User: The target is a lipid/polyisoprenoid-binding YceI-like domain-containing protein from Actinophytocola.

Target sequence: MHTTPAIQTPVAGAYRVDTSASTISFATRHVFGLGTVRGTFALRDGQVDVGEPVTSSFARATVSAASVDTGVAARDHAVRSATYLGAEYHPFIDFASTNLERDGERWVLHGGLTVRGVTRPVALELAEVRVAGPRLRVIATTVVDRYEFGVTAMRGMAGRRLRMRIEITATR

Starting minibinder: NKEELRKLLKRLQKALESMEDFMEELEEQGREVAENGHSDSPNNLTAKERKALMMFTQKLKNKVQKLIKIVKKLIAQ

The two are predicted to dock like this:
Amino acid sequence: MHTTPAIQTPVAGAYRVDTSASTISFATRHVFGLGTVRGTFALRDGQVDVGEPVTSSFARATVSAASVDTGVAARDHAVRSATYLGAEYHPFIDFASTNLERDGERWVLHGGLTVRGVTRPVALELAEVRVAGPRLRVIATTVVDRYEFGVTAMRGMAGRRLRMRIEITATR
Amino acid sequence: NKEELRKLLKRLQKALESMEDFMEELEEQGREVAENGHSDSPNNLTAKERKALMMFTQKLKNKVQKLIKIVKKLIAQ
Repeated sequence: MHTTPAIQTPVAGAYRVDTSASTISFATRHVFGLGTVRGTFALRDGQVDVGEPVTSSFARATVSAASVDTGVAARDHAVRSATYLGAEYHPFIDFASTNLERDGERWVLHGGLTVRGVTRPVALELAEVRVAGPRLRVIATTVVDRYEFGVTAMRGMAGRRLRMRIEITATR
Repeated sequence: NKEELRKLLKRLQKALESMEDFMEELEEQGREVAENGHSDSPNNLTAKERKALMMFTQKLKNKVQKLIKIVKKLIAQ
């Protein structure tokens, strides 16, 4: 029995993201220096178009800003507020890829992330790409610097940099 | 061991200072709004949000103060 490589080249085609089987989680290290804030967002919609060659692939996703859940109701309320995510007037966090970089077994999906109406480049490192028939499973990681989006409130309560983990299940 | 306890104590004391600074910042914003009818801060916290954050921080501060007492006792043994 041979080990399965972490990254398998998927079959070209259009894949629809299964939002109920996909998760977006984050961690940041600042509760007044004492611990880690962990939380999740709900994925609202997403699409993966695998190209030929695979580097011509495109991915997009929409995340509900109001869906943030850190396990502390008062914090979630503040994170949704106008002083942070502004979810009432900016209900969606959007990602759209621009190119897939491939260097051996290291795959990086570059794109634009829009938070609170501000778009900044982001690089998603693909830790896992698995294929099972028509099903595609992707695990990606990145670090988001909230200050780049003008989200500067709540120093001490939440860290500046959020370590993100994105686990996607999609079907063609 | 006592070395790790002393490190923990310093972290807890620093956290306590940071919580107090944050709470003072929230109170100052509240006074500014009450006196001027608005806040010029780029952080547009509502009165409800300020109250919620104050209460959360106070509860955490109370827990940290209890831990500091426990850690000091353990170091003194």

Model: All structures and binding changes here come from a model's assessment of each variant's interface, so they are computed rather than measured.

User: The first step makes S18D in the binder's first helix, with L53Y and V64T in its second. What happens?

Model: The variant is predicted to bind far more tightly and becomes the baseline. The starting design has no reliable placement on the target, so there are no old contacts to compare. Now Y53 lies against target M154 and M157, D18 rests on target F32, and T64 grazes target L34. An aromatic ring plausibly suits the flexible, nonpolar methionines, but the three replacements share the credit.

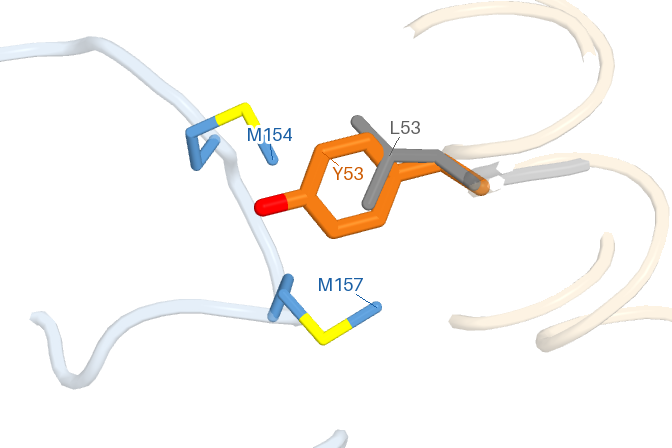
L53Y with the old binder laid onto the new pose, showing the old side chain in gray, the new one in orange, and target M154 and M157 in blue. Only one of the repeated predictions is pictured each time, with dashes for its possible hydrogen bonds; the discussion ignores those that don't recur across predictions.

User: What about K51A and K61H in the second helix?

Model: This pair is computed to be favorable, and both join the baseline. Neither position keeps a steady contact with the target before or after, so contacts do not explain the gain. Removing two lysines lowers the binder's positive charge, which might matter indirectly.

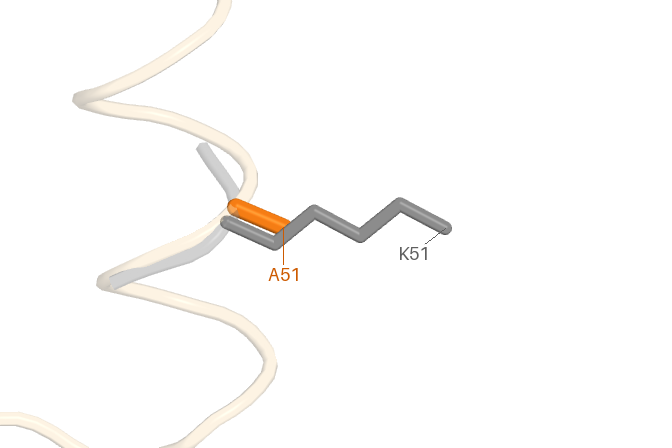
K51A, with no target residue near enough to draw.

User: And M19K, E25R, P42N and L60V together?

Model: They are predicted to be strongly deleterious, and the baseline stands. In the baseline, M19 touches target F32, L60 covers target F32 and L34, and P42, in the loop between the helices, sits on target T152 and A153. E25 brushes target R155. The variant has no dependable pose. Likely costs include a charge beside the phenylalanine, a shorter side chain at 60 and an arginine facing another arginine.

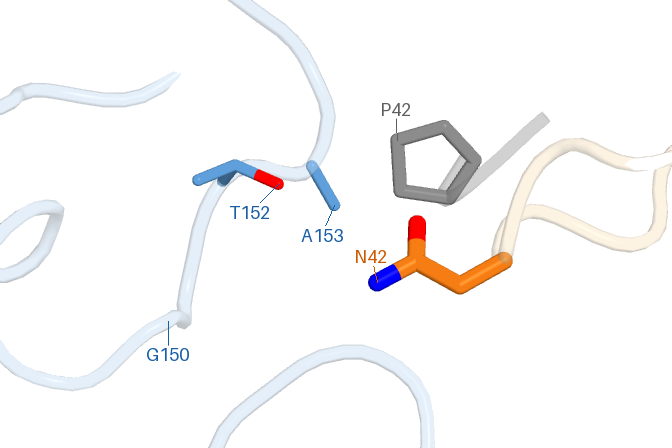
P42N overlaid on the earlier pose, with target G150, T152 and A153.

User: How do L45E, Y53A and L60Y fare?

Model: Binding is predicted to be much weaker, with the binder's position left uncertain. Loop residue L45 and helix residue Y53 both meet target M154 in the baseline, so adding a charge at one and removing the ring at the other probably strips that methionine of nonpolar cover. Tyrosine may also be too large for the place L60 fills beside target F32 and L34.

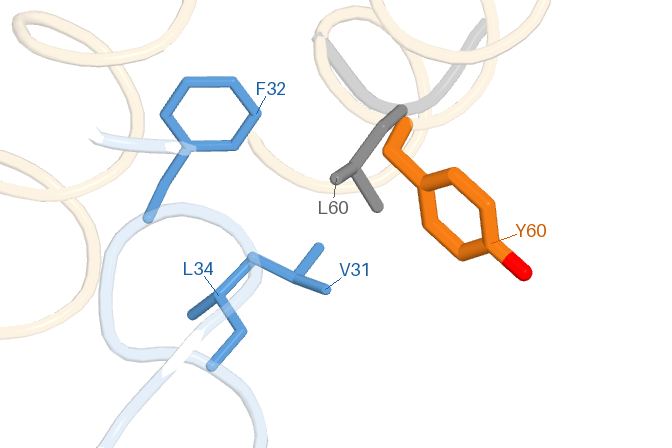
L60Y overlaid on the earlier pose, with target V31, F32 and L34.

User: Suppose the replacements are A15I, Y53F and T64K.

Model: That set is computed to be highly unfavorable, and no trustworthy pose emerges. A15, in the first helix, nestles against target F32 and L34, where a branched isoleucine may not fit. T64K puts a long, charged side chain near the same leucine. Y53F keeps the ring that meets the target methionines and loses only a hydroxyl, making it the mildest change chemically, though its own effect is unknown.

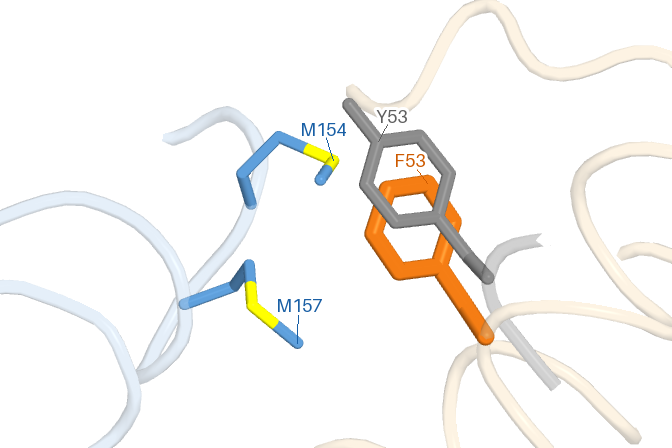
Y53F beside target M154 and M157.

User: What follows from R11E, D18F and F56Q?

Model: A large drop in binding is predicted, and the model cannot place the binder with confidence. R11 lies near target R29, a like charge, so glutamate might look attractive. But R11 also hydrogen bonds to the backbone of target G33, and glutamate cannot donate such a bond. F56Q swaps the ring against target V31 and M157 for a polar amide, while D18F adds bulk at target F32. Any of these could be responsible.

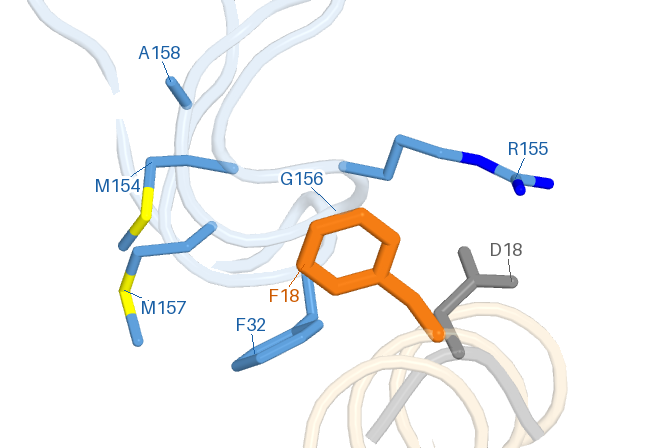
D18F overlaid on the earlier pose, with target F32 and the stretch from M154 to A158.

User: What do P42Q and T64Y do?

Model: The pair is predicted to be severely deleterious, leaving no well-defined complex. Proline restricts the backbone, so P42 may hold the binder's loop in shape against target T152 and A153, which neither glutamine nor the earlier asparagine would do as well. T64 only skims target L34, and a tyrosine could crowd that edge.

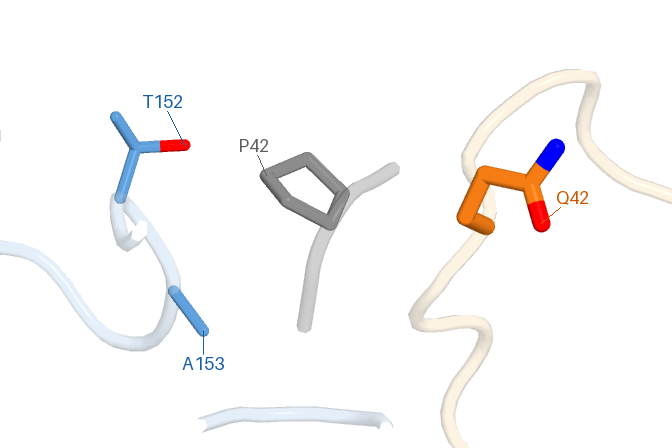
P42Q overlaid on the earlier pose, with target T152 and A153.

User: Next come L12P, F22Y, L45K and L60D. What is the result?

Model: This variant is predicted to bind far more weakly and has no settled pose. L12 touches target L34 only lightly, but proline there probably disrupts the first helix. L45K and L60D put charges where leucines meet target M154 and the F32–L34 patch. F22Y adds a hydroxyl to the ring lying among target F32, M154 and M157. With so many possible faults, none can be singled out.

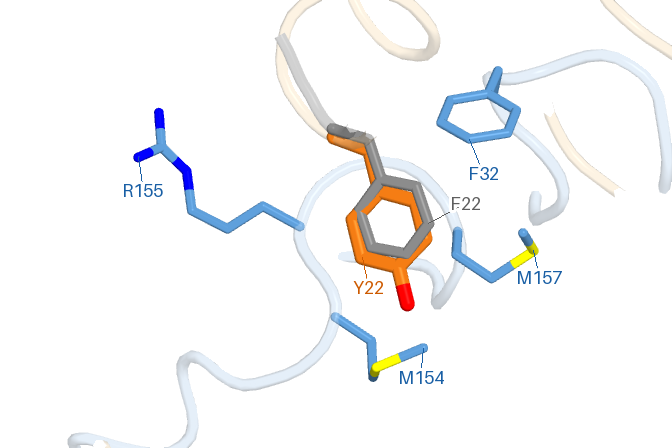
F22Y overlaid on the earlier pose, with target F32, M154, R155 and M157.

User: How about M19F, F22Y, N43H and L60I?

Model: Together they are computed to be very unfavorable. The binder loses its defined placement even though the changes look conservative. N43 rests against target M154 and hydrogen bonds to its backbone, a geometry histidine may not reproduce. M19, F22 and L60 all surround target F32, and reshaping them at once suggests that hydrophobicity alone is not enough there.

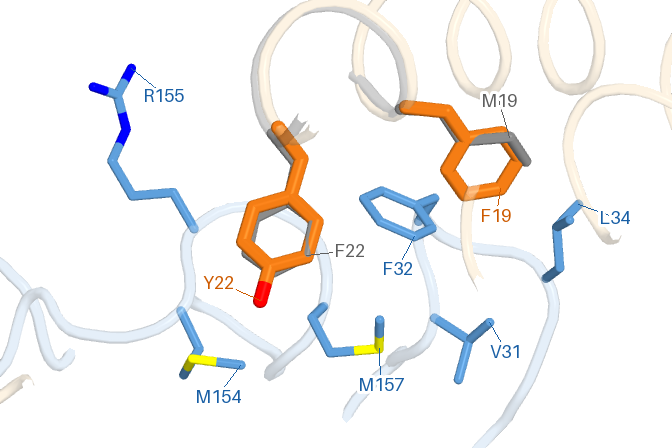
F22Y and M19F overlaid on the earlier pose, with target residues including F32, L34, M154 and M157.

User: And L12V, A15F, M19W and F22V, all in the first helix?

Model: The effect is predicted to be strongly deleterious, with no reliable docking. Positions 15 and 19 gain large rings where alanine and methionine meet target F32. Meanwhile, 12 shrinks beside target L34, and 22 loses the ring that spans target F32 and the methionines. The face stays hydrophobic, but its bulk is probably in the wrong places.

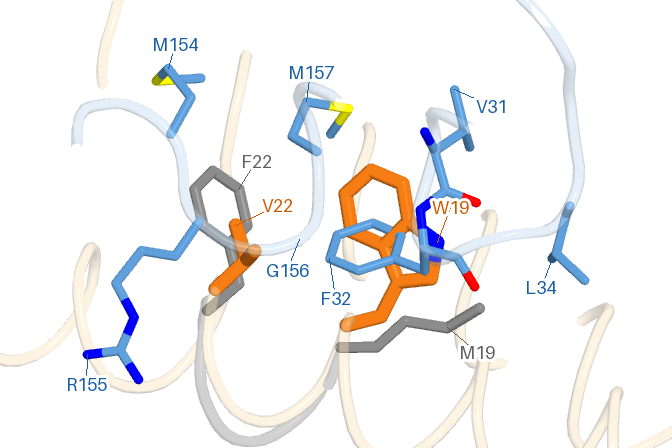
F22V and M19W overlaid on the earlier pose, with target residues including F32, L34, M154 and M157.

User: What is the outcome for F22Q with N43Y?

Model: Much weaker binding is predicted, and the pose becomes uncertain. Both original residues engage target M154, F22 with its ring and N43 partly through the backbone hydrogen bond. Glutamine offers less nonpolar surface, and tyrosine is probably too long to make asparagine's bond.

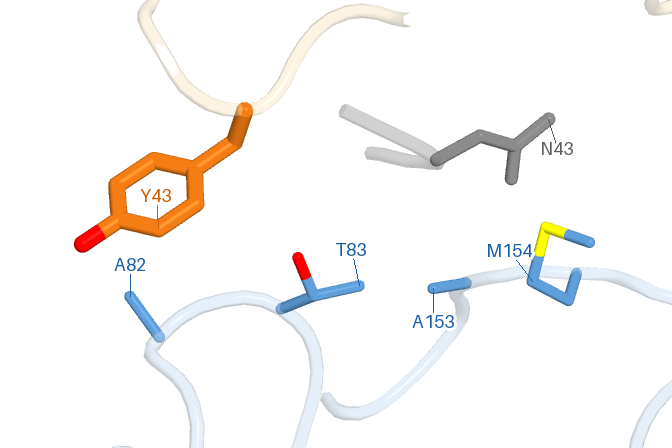
N43Y overlaid on the earlier pose, with target A82, T83, A153 and M154.

User: What happens with M19Y, E25W and Y53L?

Model: The combination is computed to be heavily unfavorable and yields no convincing pose. Y53L restores the starting leucine against target M154 and M157. That fits the idea that the ring matters, without isolating it, because M19Y also puts a stiffer, more polar group by target F32, and E25W removes a negative charge near target R155.

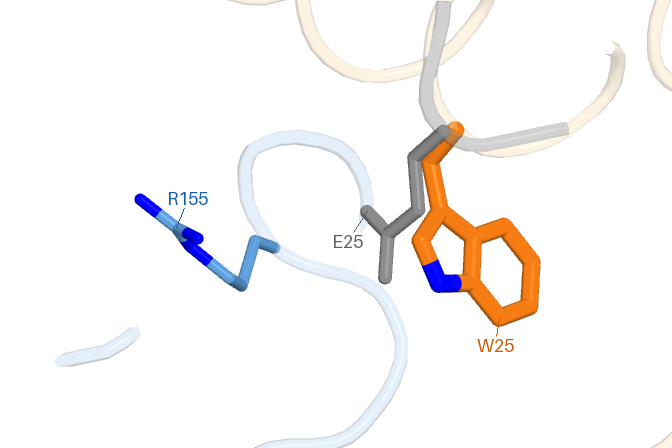
E25W overlaid on the earlier pose, with target R155.

User: How does the binder respond to D18M and F22R?

Model: It is predicted to bind far more weakly, and its location on the target is unresolved. Methionine might seem a better partner than aspartate for target F32. However, F22R brings a positive charge into the nonpolar cluster of target F32, M154 and M157, near target R155. That seems the likelier cause, although the two are not separated.

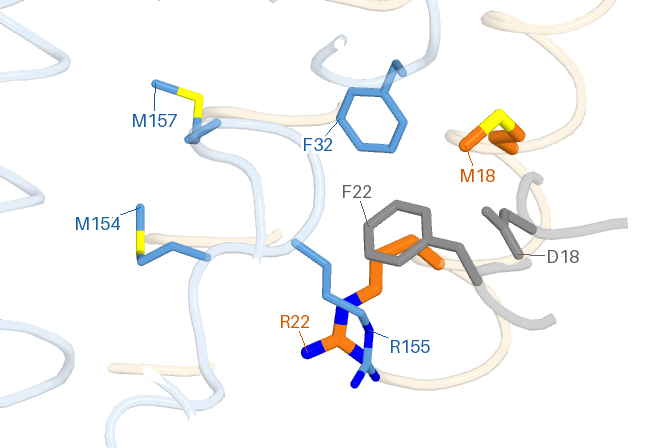
F22R and D18M with target F32, M154, R155 and M157.

User: What about L16I, E20D and Q29E in the first helix, plus Q77A at the C-terminus?

Model: These are predicted to be beneficial, and all four enter the baseline. None of the old or new side chains makes a lasting contact with the target, so the interface offers no direct explanation. Q29E makes the binder more negative, the same direction as the earlier lysine replacements, but a role for charge is only a guess.

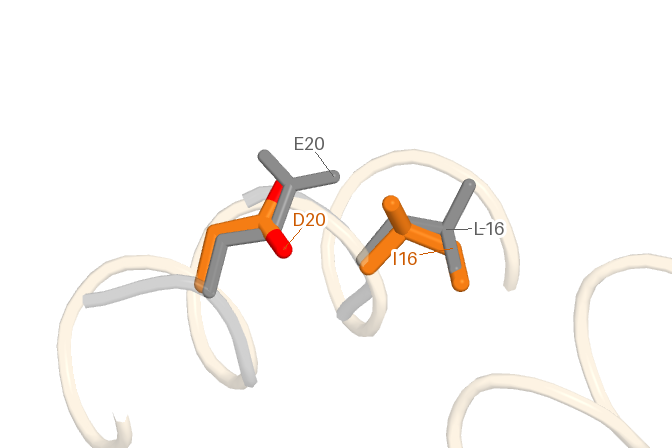
L16I and E20D, with no target residue close enough to show.

User: And if the step is A15K, E25D, Y53F and F56L?

Model: It is computed to be strongly unfavorable, so the baseline is unchanged. Here the binder still has a pose. K15 hydrogen bonds to the backbone of target F32, but alanine's packing against F32 and L34 is gone. L56 keeps target M157 and loses target V31, while F53 still meets both methionines. D25 forms a salt bridge with target R155, and binder D21 now touches that arginine too. R11 leaves target R29 and gives up its bond to target G33. The new polar contacts apparently do not make up for what is lost.

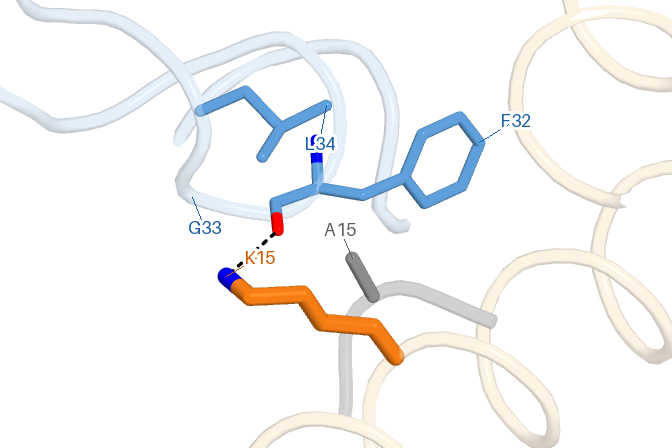
A15K with target F32, G33 and L34.

User: What do F22Q, E25K and T64W give?

Model: They are predicted to be highly deleterious, with no credible pose. F22Q again removes the ring between target F32 and the methionines. E25K sets a positive charge near target R155, and T64W puts a large ring where threonine just reaches target L34. Each is a plausible cost.

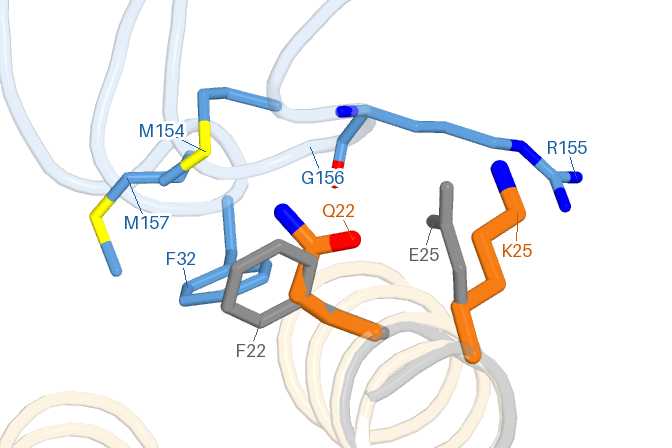
F22Q and E25K overlaid on the earlier pose, with target F32, M154, R155, G156 and M157.

User: Which design is best overall, and what does this target want?

Model: The best carries S18D, L53Y, V64T, K51A, K61H, L16I, E20D, Q29E and Q77A. It is predicted to bind far more tightly than the start, with a confidently modelled interface.

Its sequence is: NKEELRKLLKRLQKAIEDMDDFMEELEEEGREVAENGHSDSPNNLTAKERAAYMMFTQKLHNKTQKLIKIVKKLIAA

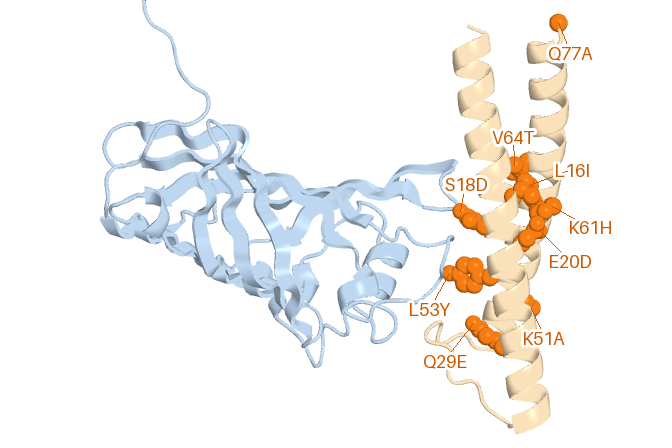
The whole final complex, with the target in pale blue, the binder in pale orange and side chains that differ from the start as orange spheres.

The predictions favor a closely fitted, mostly nonpolar face against two target loops. Around target F32 and neighboring L34, they favor a small A15, a flexible M19 and leucine at 60, supported by D18 and T57, with a modest T64 at the edge. Around target M154 and M157, they favor aromatic rings at 22, 53 and 56, plus L45. F22 also reaches target F32, and F56 reaches target V31.

In the binder's loop, the favored design has P42 against target T152 and A153, with short amides for hydrogen bonding: N43 to the backbone of target M154, and N44 to target T83. R11, in the first helix, bonds to the backbone of target G33.

Because replacements always come in groups, these preferences are inferences. The predictions argue against new charges in the nonpolar patches, extra bulk at 15, 19 or 64, loss of the aromatic rings or loop proline, and positive charge facing target R155. Once the pose is established, the predicted gains come from leaving this face intact and changing positions outside it.